# Nanobody variants against a cytochrome c-type biogenesis protein

Target, cytochrome c-type biogenesis protein from Citrobacter freundii (possibly a single domain): MQGQPLLLSPQVPGDKIVSQAVIRHMLQKAIDRKSFELMAQPIVSTMLVVQPIVSTTGLTRYHEILIRIKMVDGKLIFPDTILPVAREAGLLPALDITVIEQTFRFIQSRQKSDPNSHFSINLTPDSLNKIDFLDNVFTLFRKYSIAPKRIIFEVIESDIIDNANVTDVLRALRKAGSKIAIDDFGSGASSYSRLRTLDADILKN

Starting nanobody, numbered sequentially along the chain: QVQLQESGGGLVQAGGSLRLSCAASGSIDDLDIVTWYRQAPGKQREWVATMLSPDLTAYASSVEGRFTLSRDNAKNTVYLQMNSLKPEDTAVYYCNLVVGDKKYWGQGTQVTVSS

Predicted complex (target, then binder):
């Protein structure tokens, strides 16, 4: 749909526009290494940002996992630029699994110091429509010994409307103990009955 | 190396039942994840059901209430009980087992539901 131009220079300062080819290259390297941290040092880094979300009780710590690309000059490239490039390159399913695995490694490494925090991970419809997505996620839960209750999976409302397969996958993740958050709720036309059958745990706007 | 063999497929009239078996060549335990997939002629493979633990199973909405997963670790075998079968359940059914971080696939068993 919205294809991002490569190498836009006449209308925007060069330090604000990063080539789609560079973004694709950095994403592919992070996926191949199964780690965004391994991509951080030479020239351009890809990173995950853990952002706290304040709970209503103050007793449960919540964090949102966000992808960023950090340029050598310190500028950050945000998901709005990254995700369309990853989608065009067909990298979104691999990217989502890489983010999940890296998040699980992070949680595992901090289990003793932080046994109760919860983490929100954004999922794309590209991943939810992959036949083996459930296998891959559940393999990772077992591989890293992560309690599913520690993970909130976040999806956009428009990605689940009239898509029984996506809804079934999300229900399976919820049945395993994770929570489902729906972002951009109320932003589009919807089959409200399908949203009700999902029984989402969190509605965001 | 684990090998999986599905069995129990066959021809059945609509409304009937079949029980599929997936026998593993090695030991299985409660932490191993079992998934059934199916593929109808000319269609992509689709997810049917997953057993995450003995007490936790998930089913595709198209089969929920009709299909039931179970396991017998002593026999290294997982079962898919399929009741109230419909012609649209006609497919090759594949068993998948995840042990640690390794995945294993069976060769599939044909289920044909006649009207």
């Amino acid at each position: 749909m919205q294809g991002q131009p490569l190498l836009l220079s006449p209308q925007v300062p060069g330090d604000k526009i990063v080539s789609q080819a560079v973004i694709r290259h950095m994403l592919q390297k992070a996926i191949d290494r199964k780690s965004f941290e391994l991509m951080a040092q030479p020239i351009v880094s890809t990173m995950l940002v853990v952002q706290p979300i304040v709970s209503t009780t103050g007793l449960t710590r919540y964090h949102e996992i966000l992808i960023r690309i950090k340029m050598v000059d310190g500028k950050l490239i945000f998901p709005d630029t990254i995700l369309p490039v990853a989608r065009e390159a067909g990298l979104l399913p691999a990217l989502d699994i890489t983010v999940i695995e890296q998040t699980f490694r992070f949680i595992q490494s901090r289990q003793k110091s932080d046994p109760n925090s919860h983490f929100s991970i954004n999922l794309t419809p590209d991943s939810l429509n992959k036949i083996d997505f459930l296998d891959n996620v559940f393999t990772l839960f077992r591989k890293y010994s992560i309690a599913p209750k520690r993970i909130i999976f976040e999806v956009i409302e428009s990605d689940i409307i009239d898509n029984a397969n996506v809804t079934d996958v999300l229900r399976a993740l919820r049945k395993a103990g994770s929570k489902i958050a729906i972002d951009d709720f109320g932003s589009g036309a919807s089959s409200y009955s399908r949203l009700r059958t999902l029984d989402a745990d969190i509605l965001k706007n | 190396q684990v090998q999986l063999q599905e069995s129990g497929g066959g021809l059945v009239q609509a409304g009937g039942s079949l029980r599929l078996s997936c026998a593993a060549s090695g030991s299985i335990d409660d932490l191993d994840i079992v998934t059934w997939y199916r593929q109808a002629p000319g269609k992509q493979r689709e997810w049917v059901a997953t057993m995450l633990s003995p007490d936790l199973t998930a089913y595709a909405s198209s089969v929920e209430g009709r299909f039931t997963l179970s396991r017998d670790n002593a026999k290294n075998t997982v079962y898919l009980q399929m009741n109230s079968l419909k012609p649209e359940d006609t497919a090759v059914y594949y068993c998948n087992l995840v042990v640690g971080d390794k995945k294993y696939w069976g060769q599939g068993t044909q289920v044909t539901v006649s009207s």

All structures and binding effects described here were computed, not measured in a laboratory.

## 1. Gly100 to Tyr

The binder's Gly100, in CDR3, only grazed the target's Thr139 and Arg142. Swapping it for Tyr left predicted affinity about the same, and the starting design remained the baseline. The ring made no firmer contact than glycine had, suggesting that bulk here found little to grip. Elsewhere, the binder's Thr35 lost its hydrogen bond to the target's Asp135.

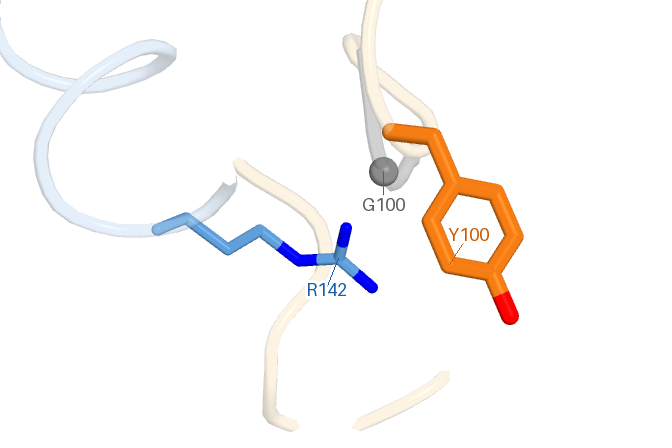
Gly100 to Tyr near the target's Arg142, with the old side chain gray, the new one orange and target residues blue. Each close-up shows one of several predicted models, with close polar atoms joined by dashes; a bond that most other predictions lack is treated as absent in the text.

## 2. Gly100 to Asp

The same glycine, at the fringe of the target's Thr139 and Arg142, became Asp. Predicted affinity again held level, so the baseline stood. Although a carboxylate can pair with arginine, Asp100 made no lasting target contact.

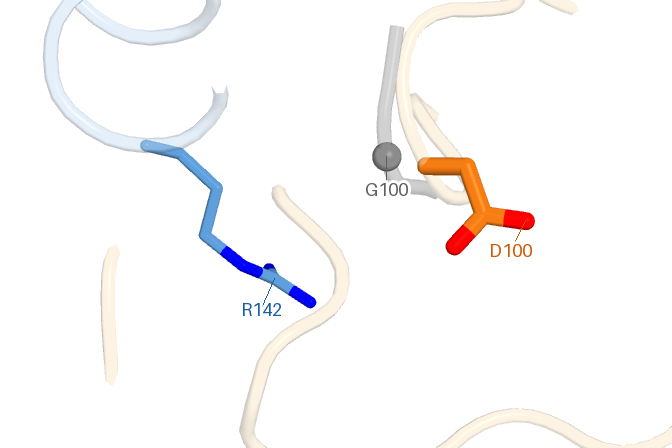
Gly100 to Asp, with the target's Arg142.

## 3. Lys103 to Leu

Lys103 in the binder's CDR3 lay against the target's Asp135 and hydrogen-bonded to Asn136. With Leu in its place, predicted affinity fell sharply, and the swap was dropped. The complex could not be modelled reliably. Leucine has neither charge nor a hydrogen-bonding side chain, which probably suited this acidic, polar patch poorly.

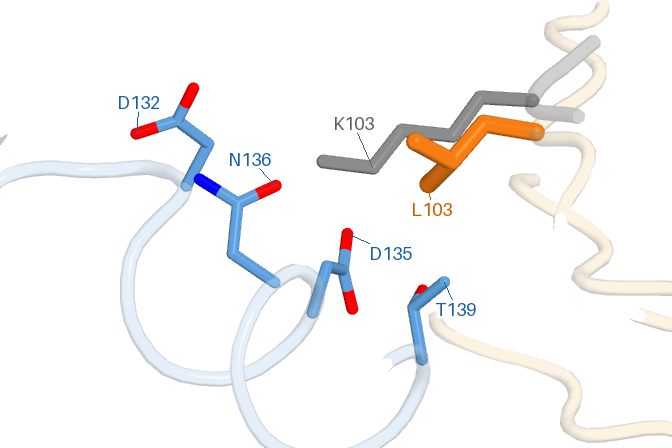
Lys103 to Leu, with the target's Asp132, Asp135, Asn136 and Thr139.

## 4. Val98 to Asn

The binder's Val98, in CDR3, rested on the target's Thr139 and was swapped for Asn. Predicted affinity rose substantially, making this variant the baseline. Asn98 hydrogen-bonded to the target's Asp135, and the binder's Lys103 gained a salt bridge to the same aspartate. A small amide that donates hydrogen bonds likely matched this polar helix surface better than a hydrocarbon.

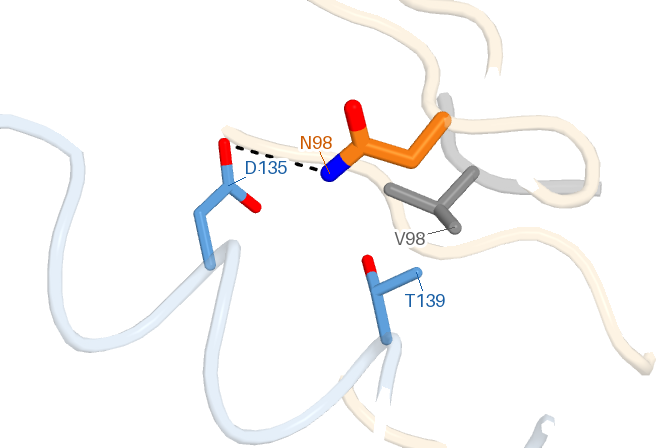
Val98 to Asn, with the target's Asp135 and Thr139.

## 5. Asn98 to Glu and Gly100 to Arg

Two CDR3 swaps came together: Glu replaced Asn98, which bonded to the target's Asp135, and Arg replaced Gly100, which brushed Thr139. Predicted affinity fell steeply, and neither was kept. No dependable binding pose emerged. Glu98 may have repelled the target's Asp135, and Arg100 its Arg142, but the effects could not be separated.

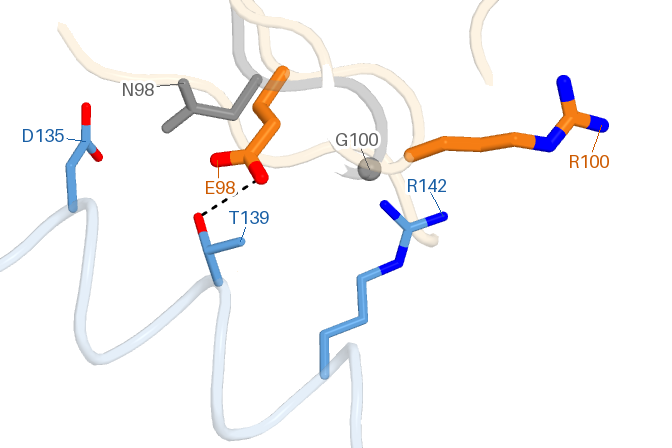
Asn98 to Glu and Gly100 to Arg, with the target's Asp135, Thr139 and Arg142.

## 6. Lys103 to His

The binder's Lys103, now salt-bridged to the target's Asp135 and still bonded to Asn136, became His. A large fall in predicted affinity left the baseline unchanged. The binder's placement became uncertain. Histidine is shorter and mostly neutral, so polarity alone apparently could not replace lysine's reach and charge.

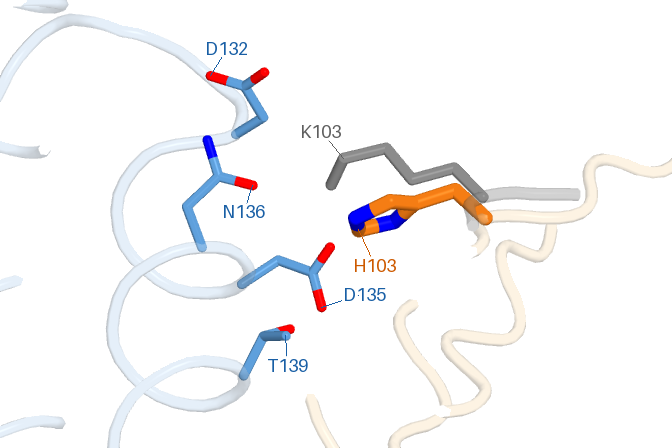
Lys103 to His, with the target's Asp132, Asp135, Asn136 and Thr139.

## 7. Ile33 to Pro

In the binder's CDR1, Ile33 packed against the target's Phe138 and Arg142. Predicted affinity fell when it became Pro, so Ile stayed. Pro33 touched only Phe138. The binder's Asp32 gained a salt bridge to Arg142, while its Leu56 lost contact with the target's Lys175. Proline's compact ring may have covered less surface or strained the loop.

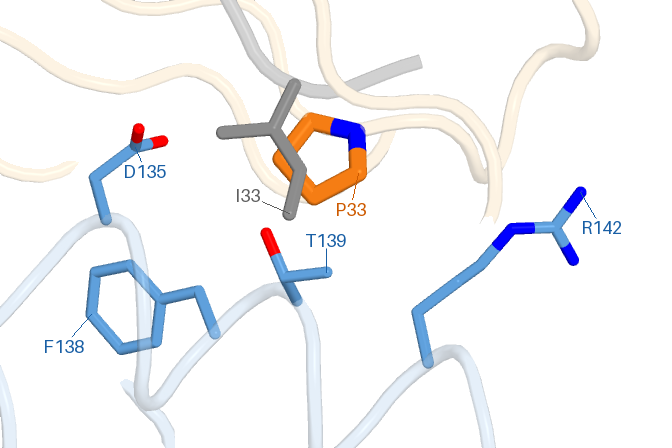
Ile33 to Pro, with the target's Asp135, Phe138, Thr139 and Arg142.

## 8. Leu52 to Val and Lys103 to Asn

Val replaced the binder's CDR2 residue Leu52, which leaned on the target's Phe138, while Asn replaced Lys103, the partner of Asp135 and Asn136. Predicted affinity fell heavily, and the pair was discarded. The model gave no trustworthy arrangement. Losing the lysine could have been enough, judging by the earlier swaps there, so Val52's effect remained unknown.

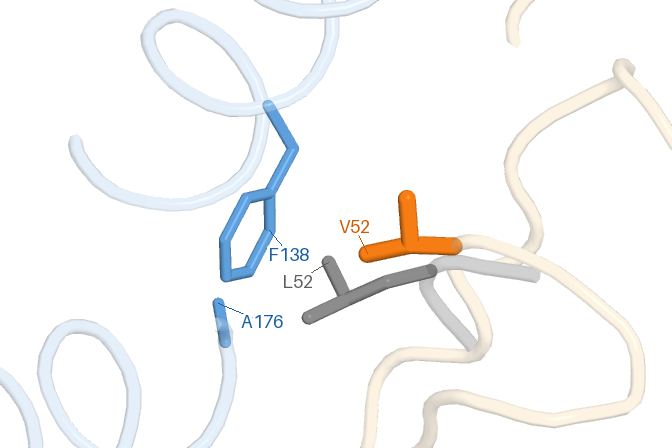
Leu52 to Val, with the target's Phe138 and Ala176.

## 9. Ile33 to Gln and Asp101 to Gln

The binder's Ile33 lay on the target's Phe138 and Arg142, and its CDR3 residue Asp101 formed a salt bridge with the target's Lys143. Both became Gln. The result was a fall in predicted affinity, and the baseline held.

Gln33 stayed on Phe138 and hydrogen-bonded to the side chains and backbone of the target's Asp135 and Thr139, while the binder's Asp32 packed and salt-bridged with Arg142. However, Gln101 had no stable partner, and the binder's Asn98 lost its bond to Asp135. The new bonds perhaps failed to repay these losses, though neither swap was tested alone.

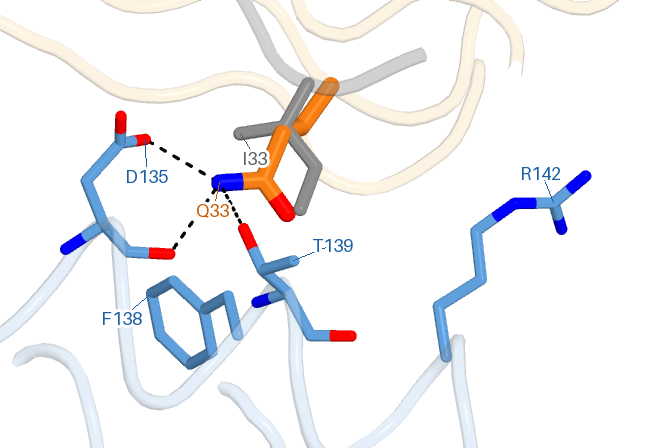
Ile33 to Gln, with the target's Asp135, Phe138, Thr139 and Arg142.

## 10. Asn98 to His and Lys103 to Gln

The binder's Asn98 and Lys103 both engaged the target's Asp135, with the lysine also bonding to Asn136. They became His and Gln, respectively. Predicted affinity fell, so both swaps were set aside. His98 hydrogen-bonded to the target's Thr139 and packed against Asp135, which the binder's Thr35 now also pressed on. Gln103 scarcely reached Asn136. The missing salt bridge was a plausible cause, but His98 may have contributed.

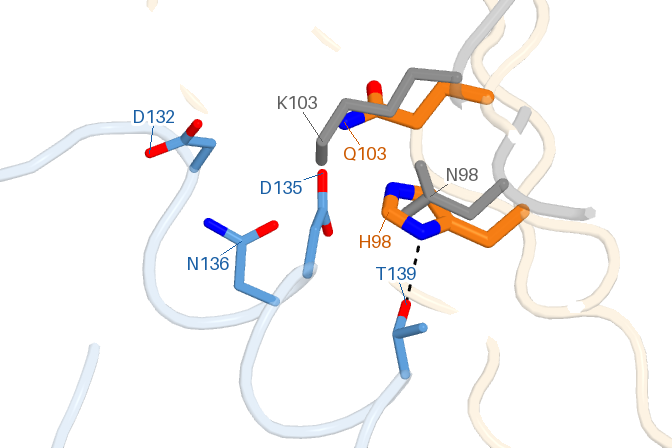
Asn98 to His and Lys103 to Gln, with the target's Asp132, Asp135, Asn136 and Thr139.

## 11. Ser53 to Arg

Ser53 in the binder's CDR2 had no persistent target contact. On swapping it for Arg, predicted affinity fell, and Ser was retained. Arg53 found no partner either, and the binder's Thr50 gained packing on the target's Phe138. These contacts did not explain the fall, although repulsion from the target's nearby Arg142 was possible.

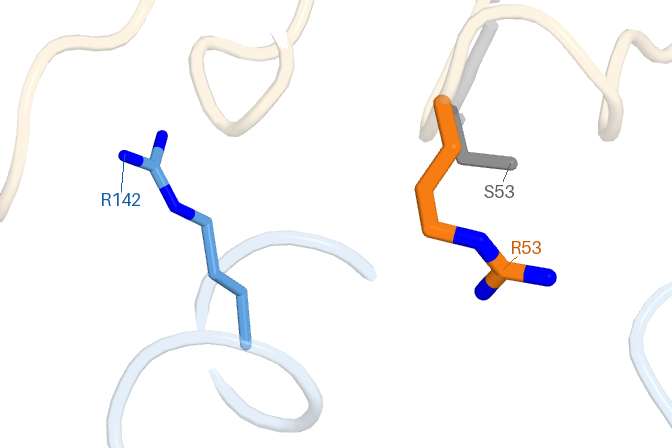
Ser53 to Arg, with the target's Arg142.

## 12. Thr35 to Leu

The binder's Thr35, in CDR1, lightly touched the target's Asp135 and was changed to Leu. Predicted affinity fell far below the baseline, ruling the swap out. No pose could be assigned with confidence. A larger, nonpolar side chain may have crowded Asp135 and the polar contacts around it.

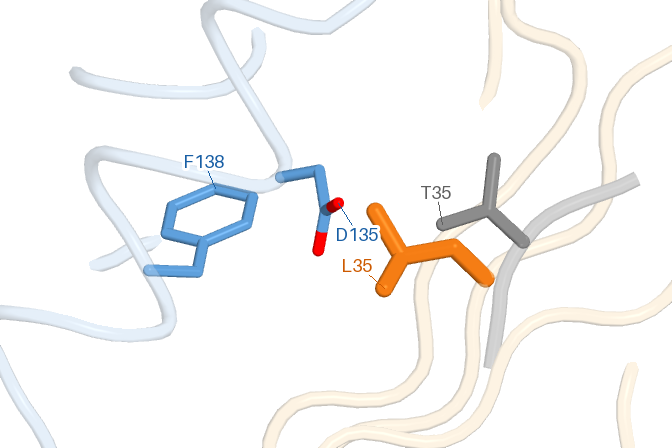
Thr35 to Leu, with the target's Asp135 and Phe138.

## 13. Leu52 to Glu

This variant put Glu in place of the binder's Leu52, which sat against the target's Phe138. Predicted affinity rose, and Glu52 joined Asn98 in the baseline. It still packed on Phe138 and added a salt bridge and a backbone hydrogen bond with the target's Arg142. The binder's Thr50 and Leu56 also gained packing on Phe138. Glutamate probably served both neighbors, its carbon stem lying on the ring while its charged tip met the arginine.

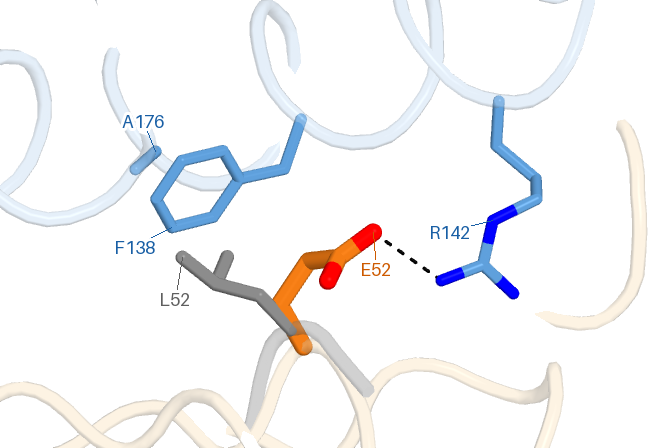
Leu52 to Glu, with the target's Phe138, Arg142 and Ala176.

## 14. Asp32 to Thr

Asp32 in the binder's CDR1, only marginally in contact with the target's Arg142, became Thr. Predicted affinity was essentially unchanged, and the swap was not adopted. Thr32 touched Arg142 just as lightly, implying that the charge here had mattered little in this baseline. Separately, the binder's Lys103 gained a salt bridge to the target's Asp132.

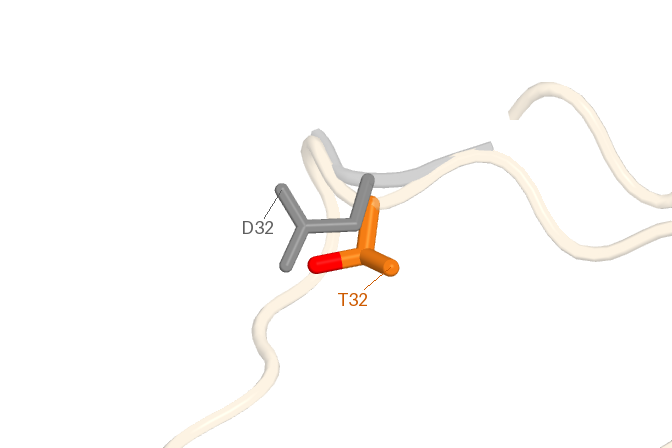
Asp32 to Thr, with no target residue close enough to draw.

## 15. Leu31 to Glu

The binder's Leu31, in CDR1, packed along the target's Arg142. Changing it to Glu produced no clear shift in predicted affinity, so Leu remained. Glu31 made a backbone hydrogen bond with Arg142 but no salt bridge, and the packing disappeared. Gain and loss may have roughly cancelled.

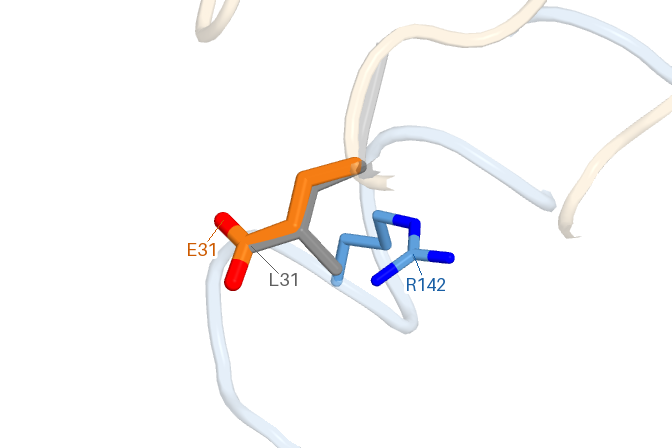
Leu31 to Glu, with the target's Arg142.

## 16. Leu31 to Tyr and Gly100 to Asp

Tyr replaced the binder's Leu31, which lay along the target's Arg142, and Asp replaced Gly100, which skimmed Thr139. Predicted affinity rose, and both swaps entered the baseline.

Tyr31 both packed on Arg142 and made a backbone hydrogen bond with it, while Asp100 had no sustained contact. In the binder's CDR3, Asn98 gained packing on the target's Asp135, Lys103 bridged to Asp132, and Asp101 traded its Lys143 salt bridge for packing on Thr139. Aromatic rings pair well with arginine, and Asp100 had been neutral on an earlier baseline, so Tyr31 seemed the likelier contributor, but it was never tested alone.

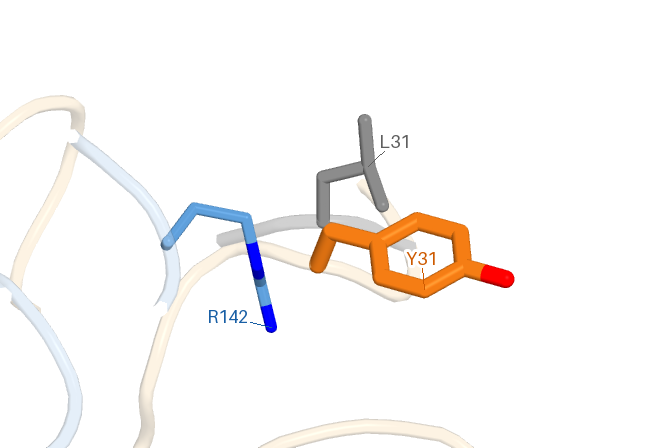
Leu31 to Tyr, with the target's Arg142.

## What the predictions favored

The best design carried Tyr31, Glu52, Asn98 and Asp100. Its interface was modelled confidently, and its predicted affinity was far above that of the start.

Final sequence: QVQLQESGGGLVQAGGSLRLSCAASGSIDDYDIVTWYRQAPGKQREWVATMESPDLTAYASSVEGRFTLSRDNAKNTVYLQMNSLKPEDTAVYYCNLNVDDKKYWGQGTQVTVSS

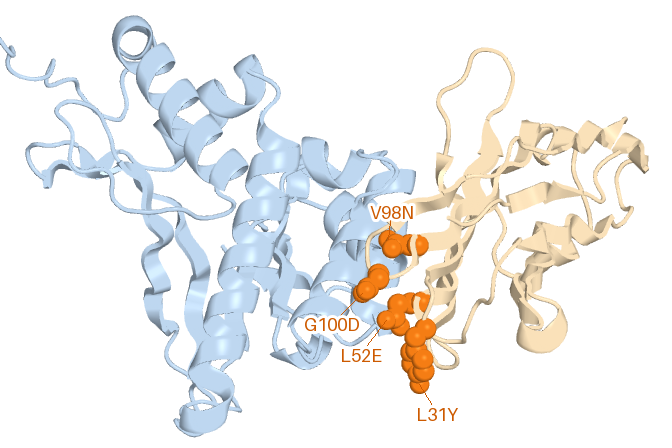
The final complex, with the target pale blue, the binder pale orange and side chains that differ from the start as orange spheres.

The predictions favored hydrogen-bond donors and positive charge facing the target's Asp132, Asp135 and Asn136, supplied by the binder's small amide at 98 and long lysine at 103. The target's Phe138 was covered by the binder's Ile33, Thr50, Leu56 and the stem of Glu52. The neighboring Arg142 suited a long acidic side chain at binder position 52 and, less certainly, an aromatic one at 31.

Other contacts went untested. The binder's framework residues Tyr37, Trp47, Ser61 and Glu64 met the target's Ile131, Leu134, Asp168 and Arg171, and binder residues 56 to 58 lay against Ala172, Lys175 and Ala176.

On the binder, the predictions argued against replacing Lys103 with a neutral residue, and against Leu at 35, Pro at 33, Arg at 53, and the pairing of Glu98 with Arg100. Single swaps at the peripheral positions 32 and 100 made little difference.